Q: The target is a putative bacterial transmembrane protein: MRVEEIDARHDIQHHQDGSWTVNGHMPLEDLVQYVPLPLDDKREYHTVAGLLMEYLQHVPQVGETIEIDGYTLRTLQVDSHRVQKVQIVPPAKQDELDYEV

The starting binder is a nanobody: QLQLVETGGGLVKPGGSLRLSCVVSGFTSTGYYLAWVRQAPGKELEWVSSINPDTGDAYYEDSVKGRFTISTDNAKNTLYLQMSSLKPEDTAVYYCARFPITASGSGENHWGQGTQVTVSS

Co-folded model of the target and the binder:
Amino acid sequence: MRVEEIDARHDIQHHQDGSWTVNGHMPLEDLVQYVPLPLDDKREYHTVAGLLMEYLQHVPQVGETIEIDGYTLRTLQVDSHRVQKVQIVPPAKQDELDYEV
Amino acid sequence: QLQLVETGGGLVKPGGSLRLSCVVSGFTSTGYYLAWVRQAPGKELEWVSSINPDTGDAYYEDSVKGRFTISTDNAKNTLYLQMSSLKPEDTAVYYCARFPITASGSGENHWGQGTQVTVSS
Repeated sequence: MRVEEIDARHDIQHHQDGSWTVNGHMPLEDLVQYVPLPLDDKREYHTVAGLLMEYLQHVPQVGETIEIDGYTLRTLQVDSHRVQKVQIVPPAKQDELDYEV
Repeated sequence: QLQLVETGGGLVKPGGSLRLSCVVSGFTSTGYYLAWVRQAPGKELEWVSSINPDTGDAYYEDSVKGRFTISTDNAKNTLYLQMSSLKPEDTAVYYCARFPITASGSGENHWGQGTQVTVSS
């Protein structure tokens, strides 16, 4: 029973096609438990929004992407100069290659 | 010429239903997500729903889950958004969009012109 859920579970949705949608304020330390992105140990940024801003060096538009280690990160929502929602698409699956084994 | 054209917007009472259509001409849907993105008055763009036409998988922003259904008719190159249990906060201009699945190539997105949905007594 929960009237107000904790933010971690509302921060990320995992979809059937293997992609995710995540809130921009989600801490990267929490994100990597779901999405194994390689993170710089010495990074000055701590959230998904911060990651995007660091890579792009500008506030992205809705639909704008970056690529990290084969993952596509697409901005879905921006509000008040901050990224509010991001889609993450994993690298291509090898399901068709697995049928031989 | 690549075009996305939305239709089906209008005025509807709270609790009502509406179906949006988007005709996509000049390209195929292979390798792209098709999406609905809305902009409420005074607000910025907000993603609503996407569908992967290659797999048929669909997913939704939390506030519309259980009320909205995205679908495609690939033979007609048409994207749909079936909206039910509409609320005043669903009032917005609704755009259809095509996003590349991955960041490969140019990363080109394509957008329609939008259709107005107004939910009001």

How does it sit?

A: Numbering each chain sequentially, framework Leu45 and Trp47 rest on target Val62 and Leu76. CDR1 and CDR2 meet target His15, Asp17 and Gln87, while CDR3 lies along target Gly63, Thr72 and Arg74. All structures and outcomes here are computed predictions, unverified by measurement.

Q: Binder Asn109 hydrogen-bonds to the backbone of target Gly63. Any binding penalty from p.Asn109Asp?

A: Yes, a large predicted penalty, with no reliable pose. Aspartate lacks the amide's hydrogen donor, which that bond may need.

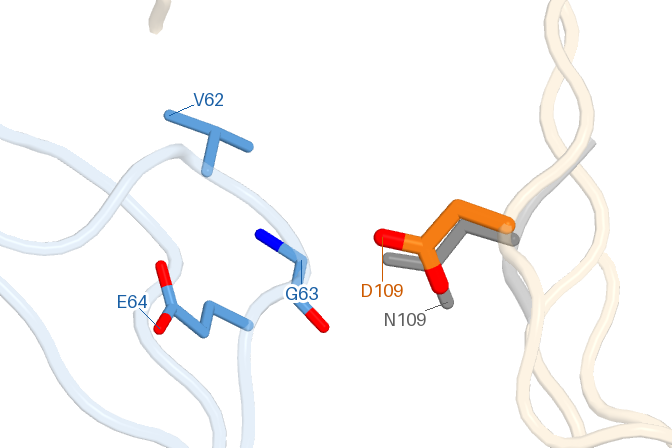
The p.Asn109Asp edit, old side chain gray and new orange, with target Val62, Gly63 and Glu64 in blue. Here and below, any dashes link polar atoms that lie close in one sampled model; only those that persist from model to model count as bonds in the text.

Q: Binder Tyr33 bonds to target Asp17, Thr102 grazes target Thr72 and Arg74, and Ala103's backbone bonds to Thr72. Is p.Tyr33Val + p.Thr102Asp + p.Ala103Gln an improvement?

A: No, a large predicted regression, leaving the placement uncertain. Losing Tyr33's hydroxyl may contribute, but no edit is isolated.

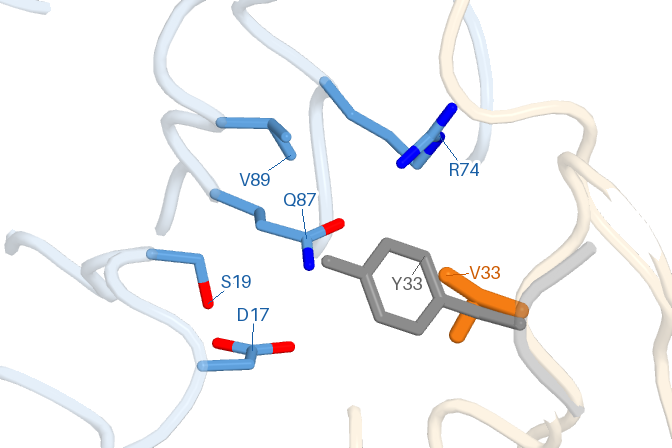
The p.Tyr33Val edit near target Asp17, Ser19 and Gln87.

Q: Binder Tyr59 touches target His15 and bonds to Gln87, while binder Phe99 lies against target Gly63 and Arg74. What's the effect of p.Tyr59Glu + p.Phe99Tyr + p.Ala103His?

A: Negative, strongly so in the prediction, and no clear pose emerges. One possibility is that Glu59 repels target Asp17.

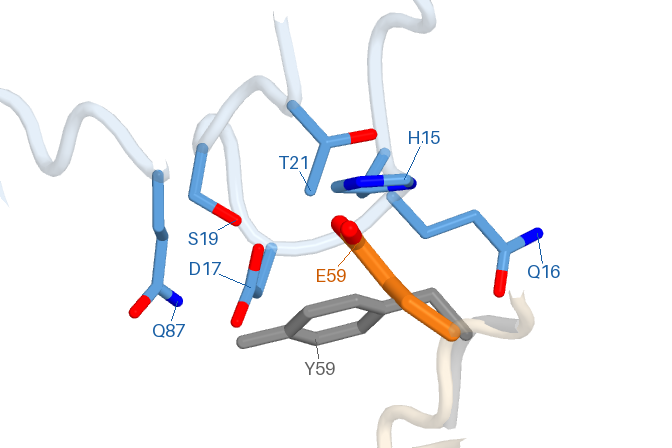
The p.Tyr59Glu edit near target His15, Asp17 and Gln87.

Q: Could p.Tyr59Ser + p.Ala103Glu, at those contacts with target His15, Gln87 and Thr72, give a tighter hold?

A: No, a much looser hold is expected, with no dependable arrangement. Serine may be too short to reach tyrosine's partners, though Glu103 could also hurt.

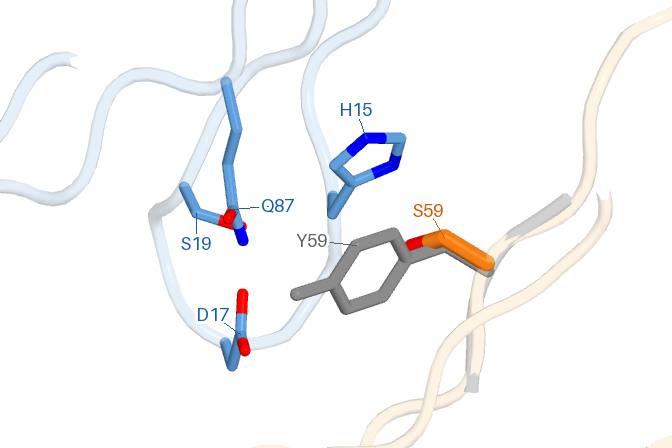
The p.Tyr59Ser edit near target His15, Ser19 and Gln87.

Q: Binder Asn52 brushes target Asp17, and binder Phe99 and Thr102 neighbour target Arg74. Does p.Asn52His + p.Phe99Thr + p.Thr102Asn raise, lower or preserve binding?

A: It lowers predicted binding sharply. The new contacts are unresolved, but losing Phe99's ring is a plausible cost.

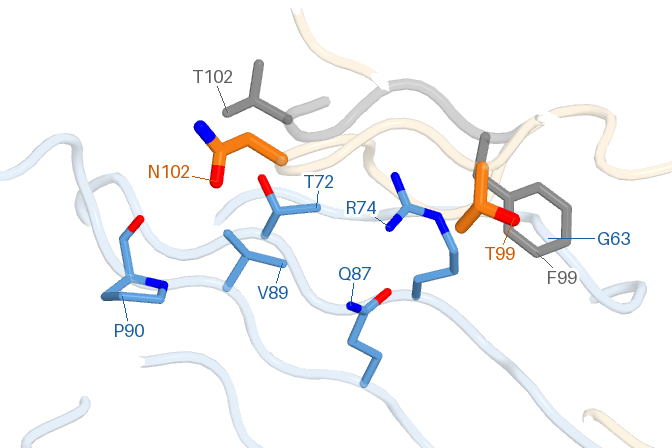
The p.Thr102Asn and p.Phe99Thr edits near target Gly63, Thr72 and Arg74.

Q: Binder Ile101, like Thr102, only skims target Thr72 and Arg74. Any penalty from p.Ile101Val + p.Thr102Tyr?

A: Yes, a heavy computed penalty, without a trustworthy pose. Such light original contacts don't explain it.

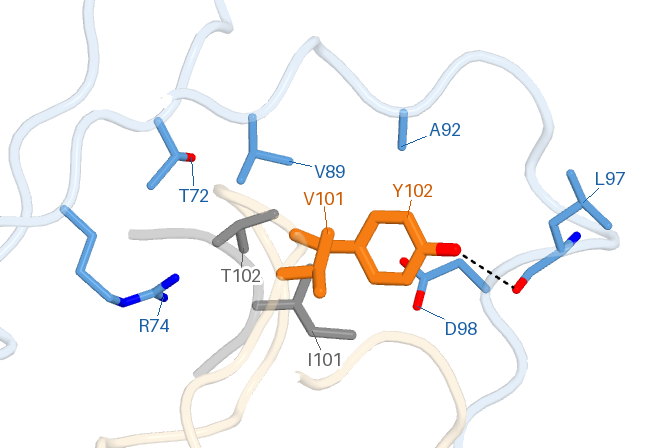
The p.Thr102Tyr and p.Ile101Val edits near target Thr72, Arg74 and Val89.

Q: Binder Asp57 touches target Gln16 and the like-charged Asp17. Is p.Asp57Glu + p.Phe99Leu + p.Asn109Leu, which also changes both partners of target Gly63, an improvement?

A: No, a large modelled regression, with no settled placement. The candidate keeps the negative charge while losing a ring and a hydrogen-bonding amide, any of which may matter.

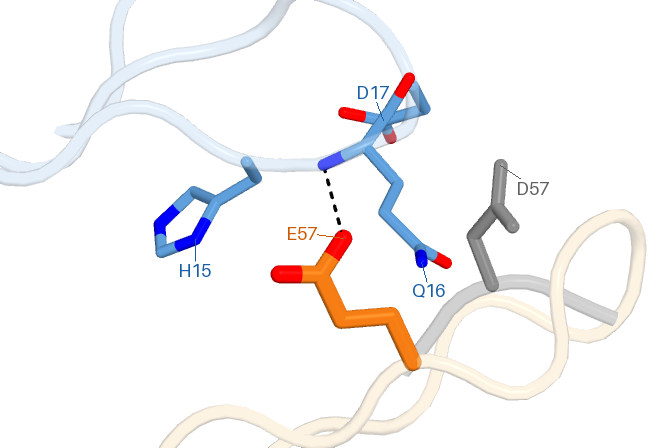
The p.Asp57Glu edit near target His15, Gln16 and Asp17.

Q: What's the effect of p.Thr102Arg alone, replacing that faint contact with target Thr72 and Arg74?

A: Negative, by a wide predicted margin. The pose is uncertain, so contacts offer no explanation. The starting design remains the parent.

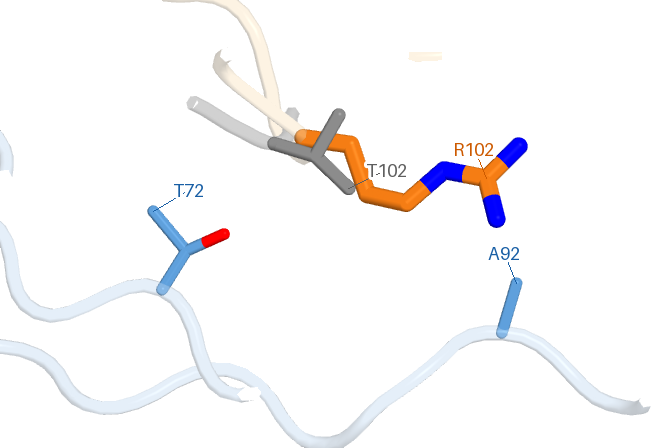
The p.Thr102Arg edit near target Thr72 and Ala92.

Q: Could p.Tyr59Gln + p.Thr102Arg, also replacing the tyrosine against target His15 and Gln87, tighten the hold?

A: Yes, a tighter hold is predicted, and this becomes the parent. Gln59 stays against target His15 and bonds to Ser19. Arg102 lies along target Val89 and Ala92 and bonds to Pro90's backbone, while binder Asp57 leaves target Gln16. Since arginine alone fares badly, the slimmer glutamine may let the binder settle where arginine can reach. Glutamine's effect without arginine is unknown.

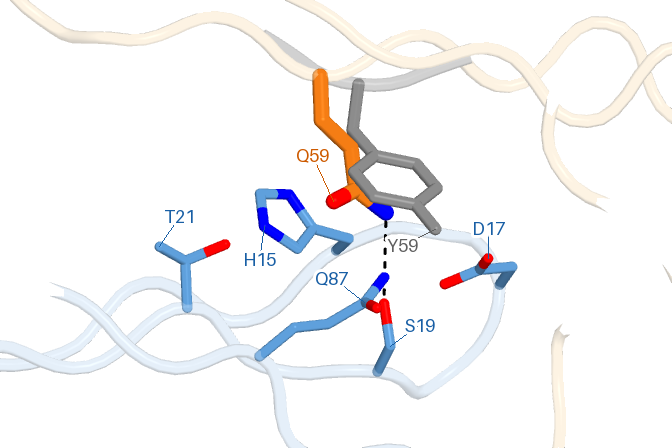
The p.Tyr59Gln edit near target His15, Ser19 and Gln87.

Q: Binder Ser104 just reaches target Glu67. Does p.Ser104Asn raise, lower or preserve binding?

A: It lowers computed binding greatly, and no convincing pose remains. The slight contact doesn't account for this; asparagine might alter the loop's shape.

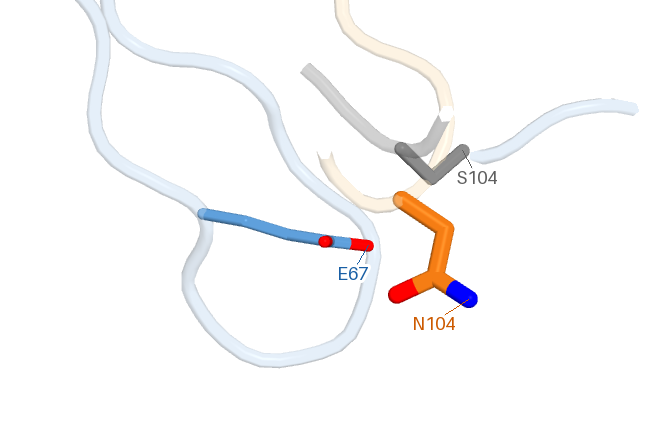
The p.Ser104Asn edit near target Glu67.

Q: Binder Asp57 still adjoins target Asp17, while binder Gly105 and Ser106 make no lasting contact. Any penalty from p.Asp57Ser + p.Gly105Asp + p.Ser106Gly?

A: None; it's a predicted bonus, and all three edits carry forward. Ser57 touches target Asp17, Asp105 and Gly106 stay off the interface, and Ala103 loses some contact with target Thr72. Relief of charge repulsion is a likely reason, though the CDR3 edits may contribute.

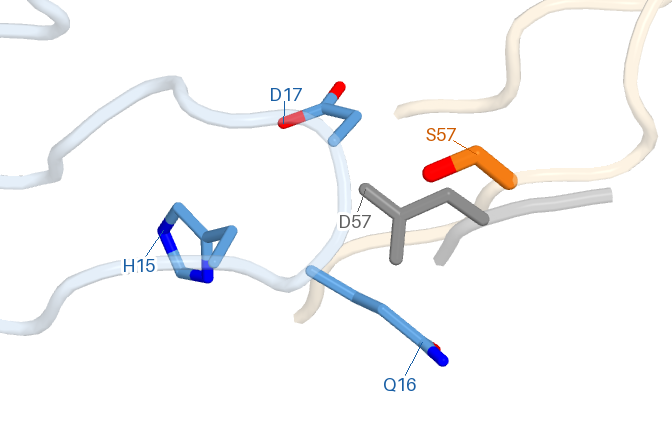
The p.Asp57Ser edit near target His15, Gln16 and Asp17.

Q: Binder Pro53, in CDR2, has no consistent target partner. Does p.Pro53Val represent an improvement?

A: Yes, a modelled improvement, making it the parent. Val53 has no partner either, but neighbouring Asn52 now bonds to target Asp17, and Ala103 settles against target Thr72 again. Removing proline's backbone constraint probably lets the loop adjust.

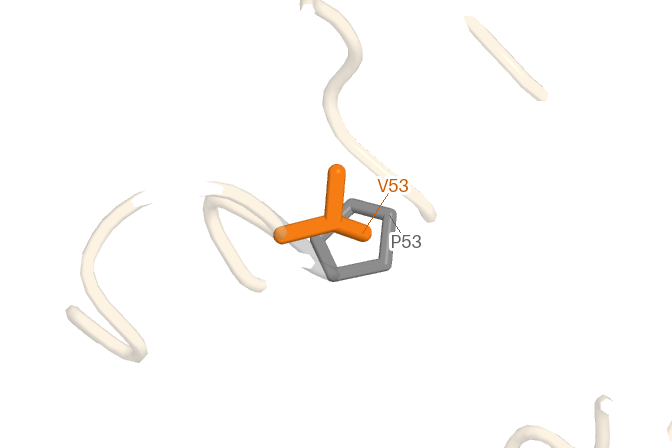
The p.Pro53Val edit, with no target residue near enough to draw.

Q: Binder Phe99 covers target Gly63 and Arg74, and binder Ser104 grazes target Glu67. What's the effect of p.Phe99Gln + p.Ser104Arg?

A: Negative, as predicted against the parent. Gln99 keeps target Arg74 but loses Gly63, and Arg104 hardly meets target Glu67. A flat ring may span this patch better than an amide.

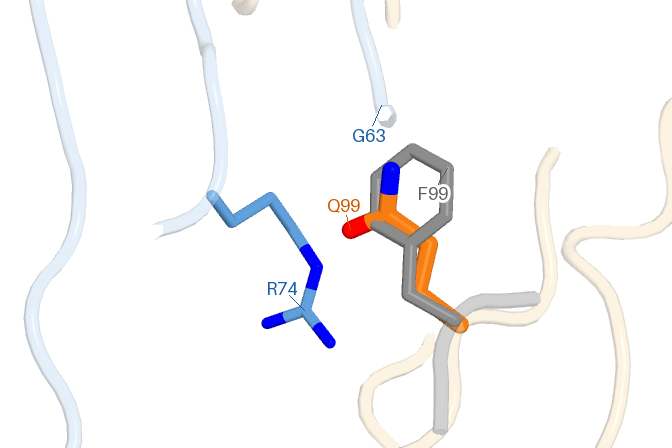
The p.Phe99Gln edit near target Gly63 and Arg74.

Q: Could p.Phe99Ser alone, at that same patch, give a tighter hold?

A: No, the expected hold is far looser, with no reliable placement. Serine is probably too small to replace the ring's packing.

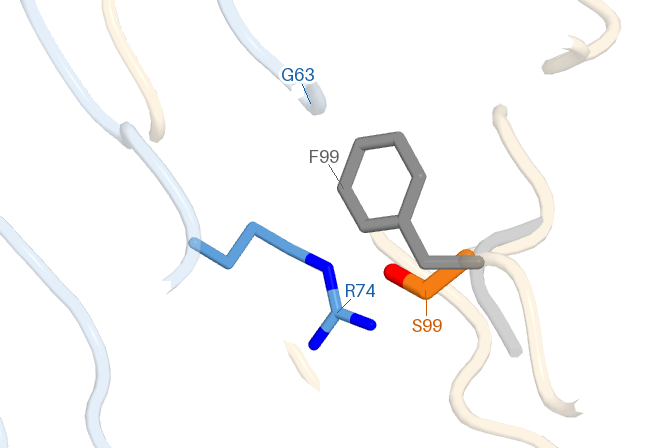
The p.Phe99Ser edit near target Gly63 and Arg74.

Q: Does p.Ser104Arg alone, beside target Glu67, raise, lower or preserve binding?

A: It preserves predicted binding, and the parent stays. Arg104 forms a salt bridge with target Glu67, perhaps offset by the cost of shedding water and fixing a flexible side chain. This points to p.Phe99Gln as the liability in the earlier pair.

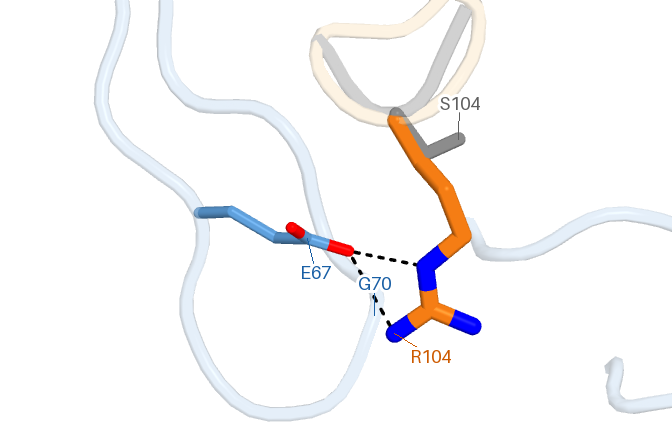
The p.Ser104Arg edit near target Glu67 and Gly70.

Q: Binder Arg102 lies along target Val89, Pro91 and Ala92 and bonds to Pro90's backbone. Any penalty from p.Arg102Met?

A: Yes, a predicted penalty. The binder adopts a different pose, with Met102 against target Ile12, Gln13, His14 and Tyr34. Methionine cannot donate arginine's side-chain hydrogen bond, which may help anchor the parent's orientation.

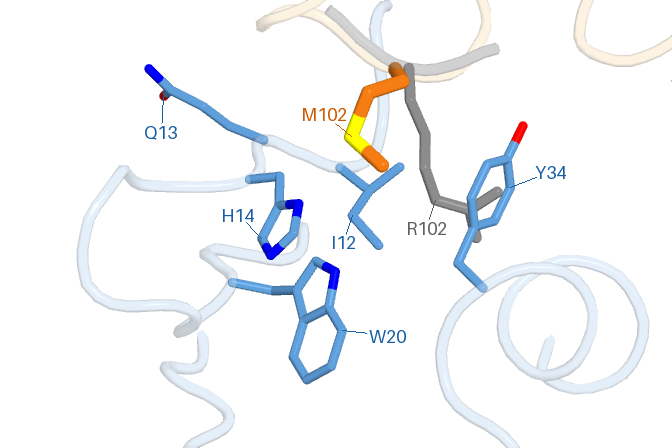
The p.Arg102Met edit near target Ile12, Gln13, His14 and Tyr34.

Q: Binder Asn52 bonds to target Asp17, Pro100's backbone bonds to target Arg74, and Ser104 skims target Glu67. Is p.Asn52Trp + p.Pro100Leu + p.Ser104Ala an improvement?

A: No, a large computed regression, with the pose unresolved. Tryptophan may crowd target Asp17, or losing proline may loosen CDR3; the effects can't be separated.

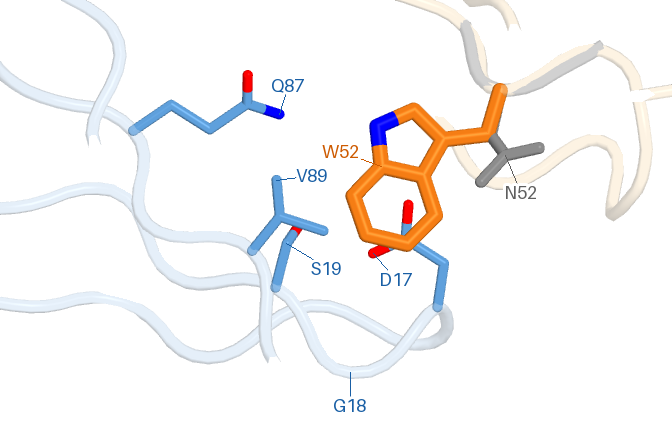
The p.Asn52Trp edit near target Asp17, Ser19 and Gln87.

Q: Which design is best overall?

A: The one carrying p.Pro53Val + p.Asp57Ser + p.Tyr59Gln + p.Thr102Arg + p.Gly105Asp + p.Ser106Gly. It is predicted to be far better than the start, with a confidently modelled interface: QLQLVETGGGLVKPGGSLRLSCVVSGFTSTGYYLAWVRQAPGKELEWVSSINVDTGSAQYEDSVKGRFTISTDNAKNTLYLQMSSLKPEDTAVYYCARFPIRASDGGENHWGQGTQVTVSS

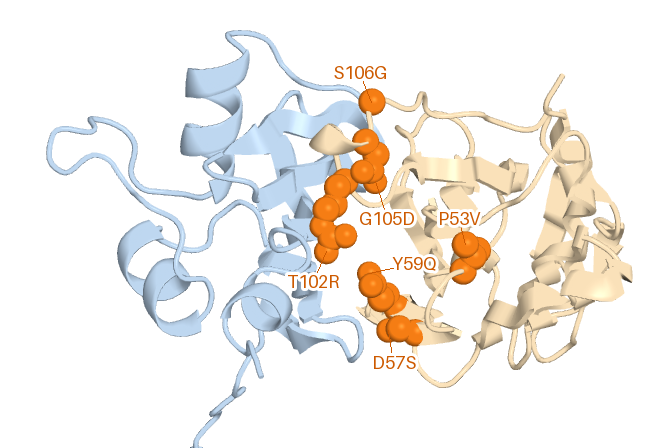
The whole final complex, target pale blue and binder pale orange, with changed side chains as orange spheres.

Q: What does this target want from a binder?

A: Around target Asp17, Ser19 and Gln87, the predictions favor neutral hydrogen-bonding side chains: binder Tyr33, Asn52, Ser57 and Gln59, supported by valine rather than proline at 53. In CDR3 they favor Phe99's ring over target Gly63 and Arg74, Asn109's amide at Gly63's backbone, and, when paired with Gln59, a long Arg102 reaching target Pro90. Backbone bonds from binder residues 100, 101 and 103 hold target Arg74 and Thr72, while the hydrophobic framework residues Leu45, Trp47 and Trp111 cover target Val62 and Leu76.

The predictions argue against serine or glutamine at binder position 99, aspartate at 109, asparagine at 104, methionine at 102 and, more tentatively, acidic side chains facing target Asp17. An added salt bridge to target Glu67 brings no clear predicted gain.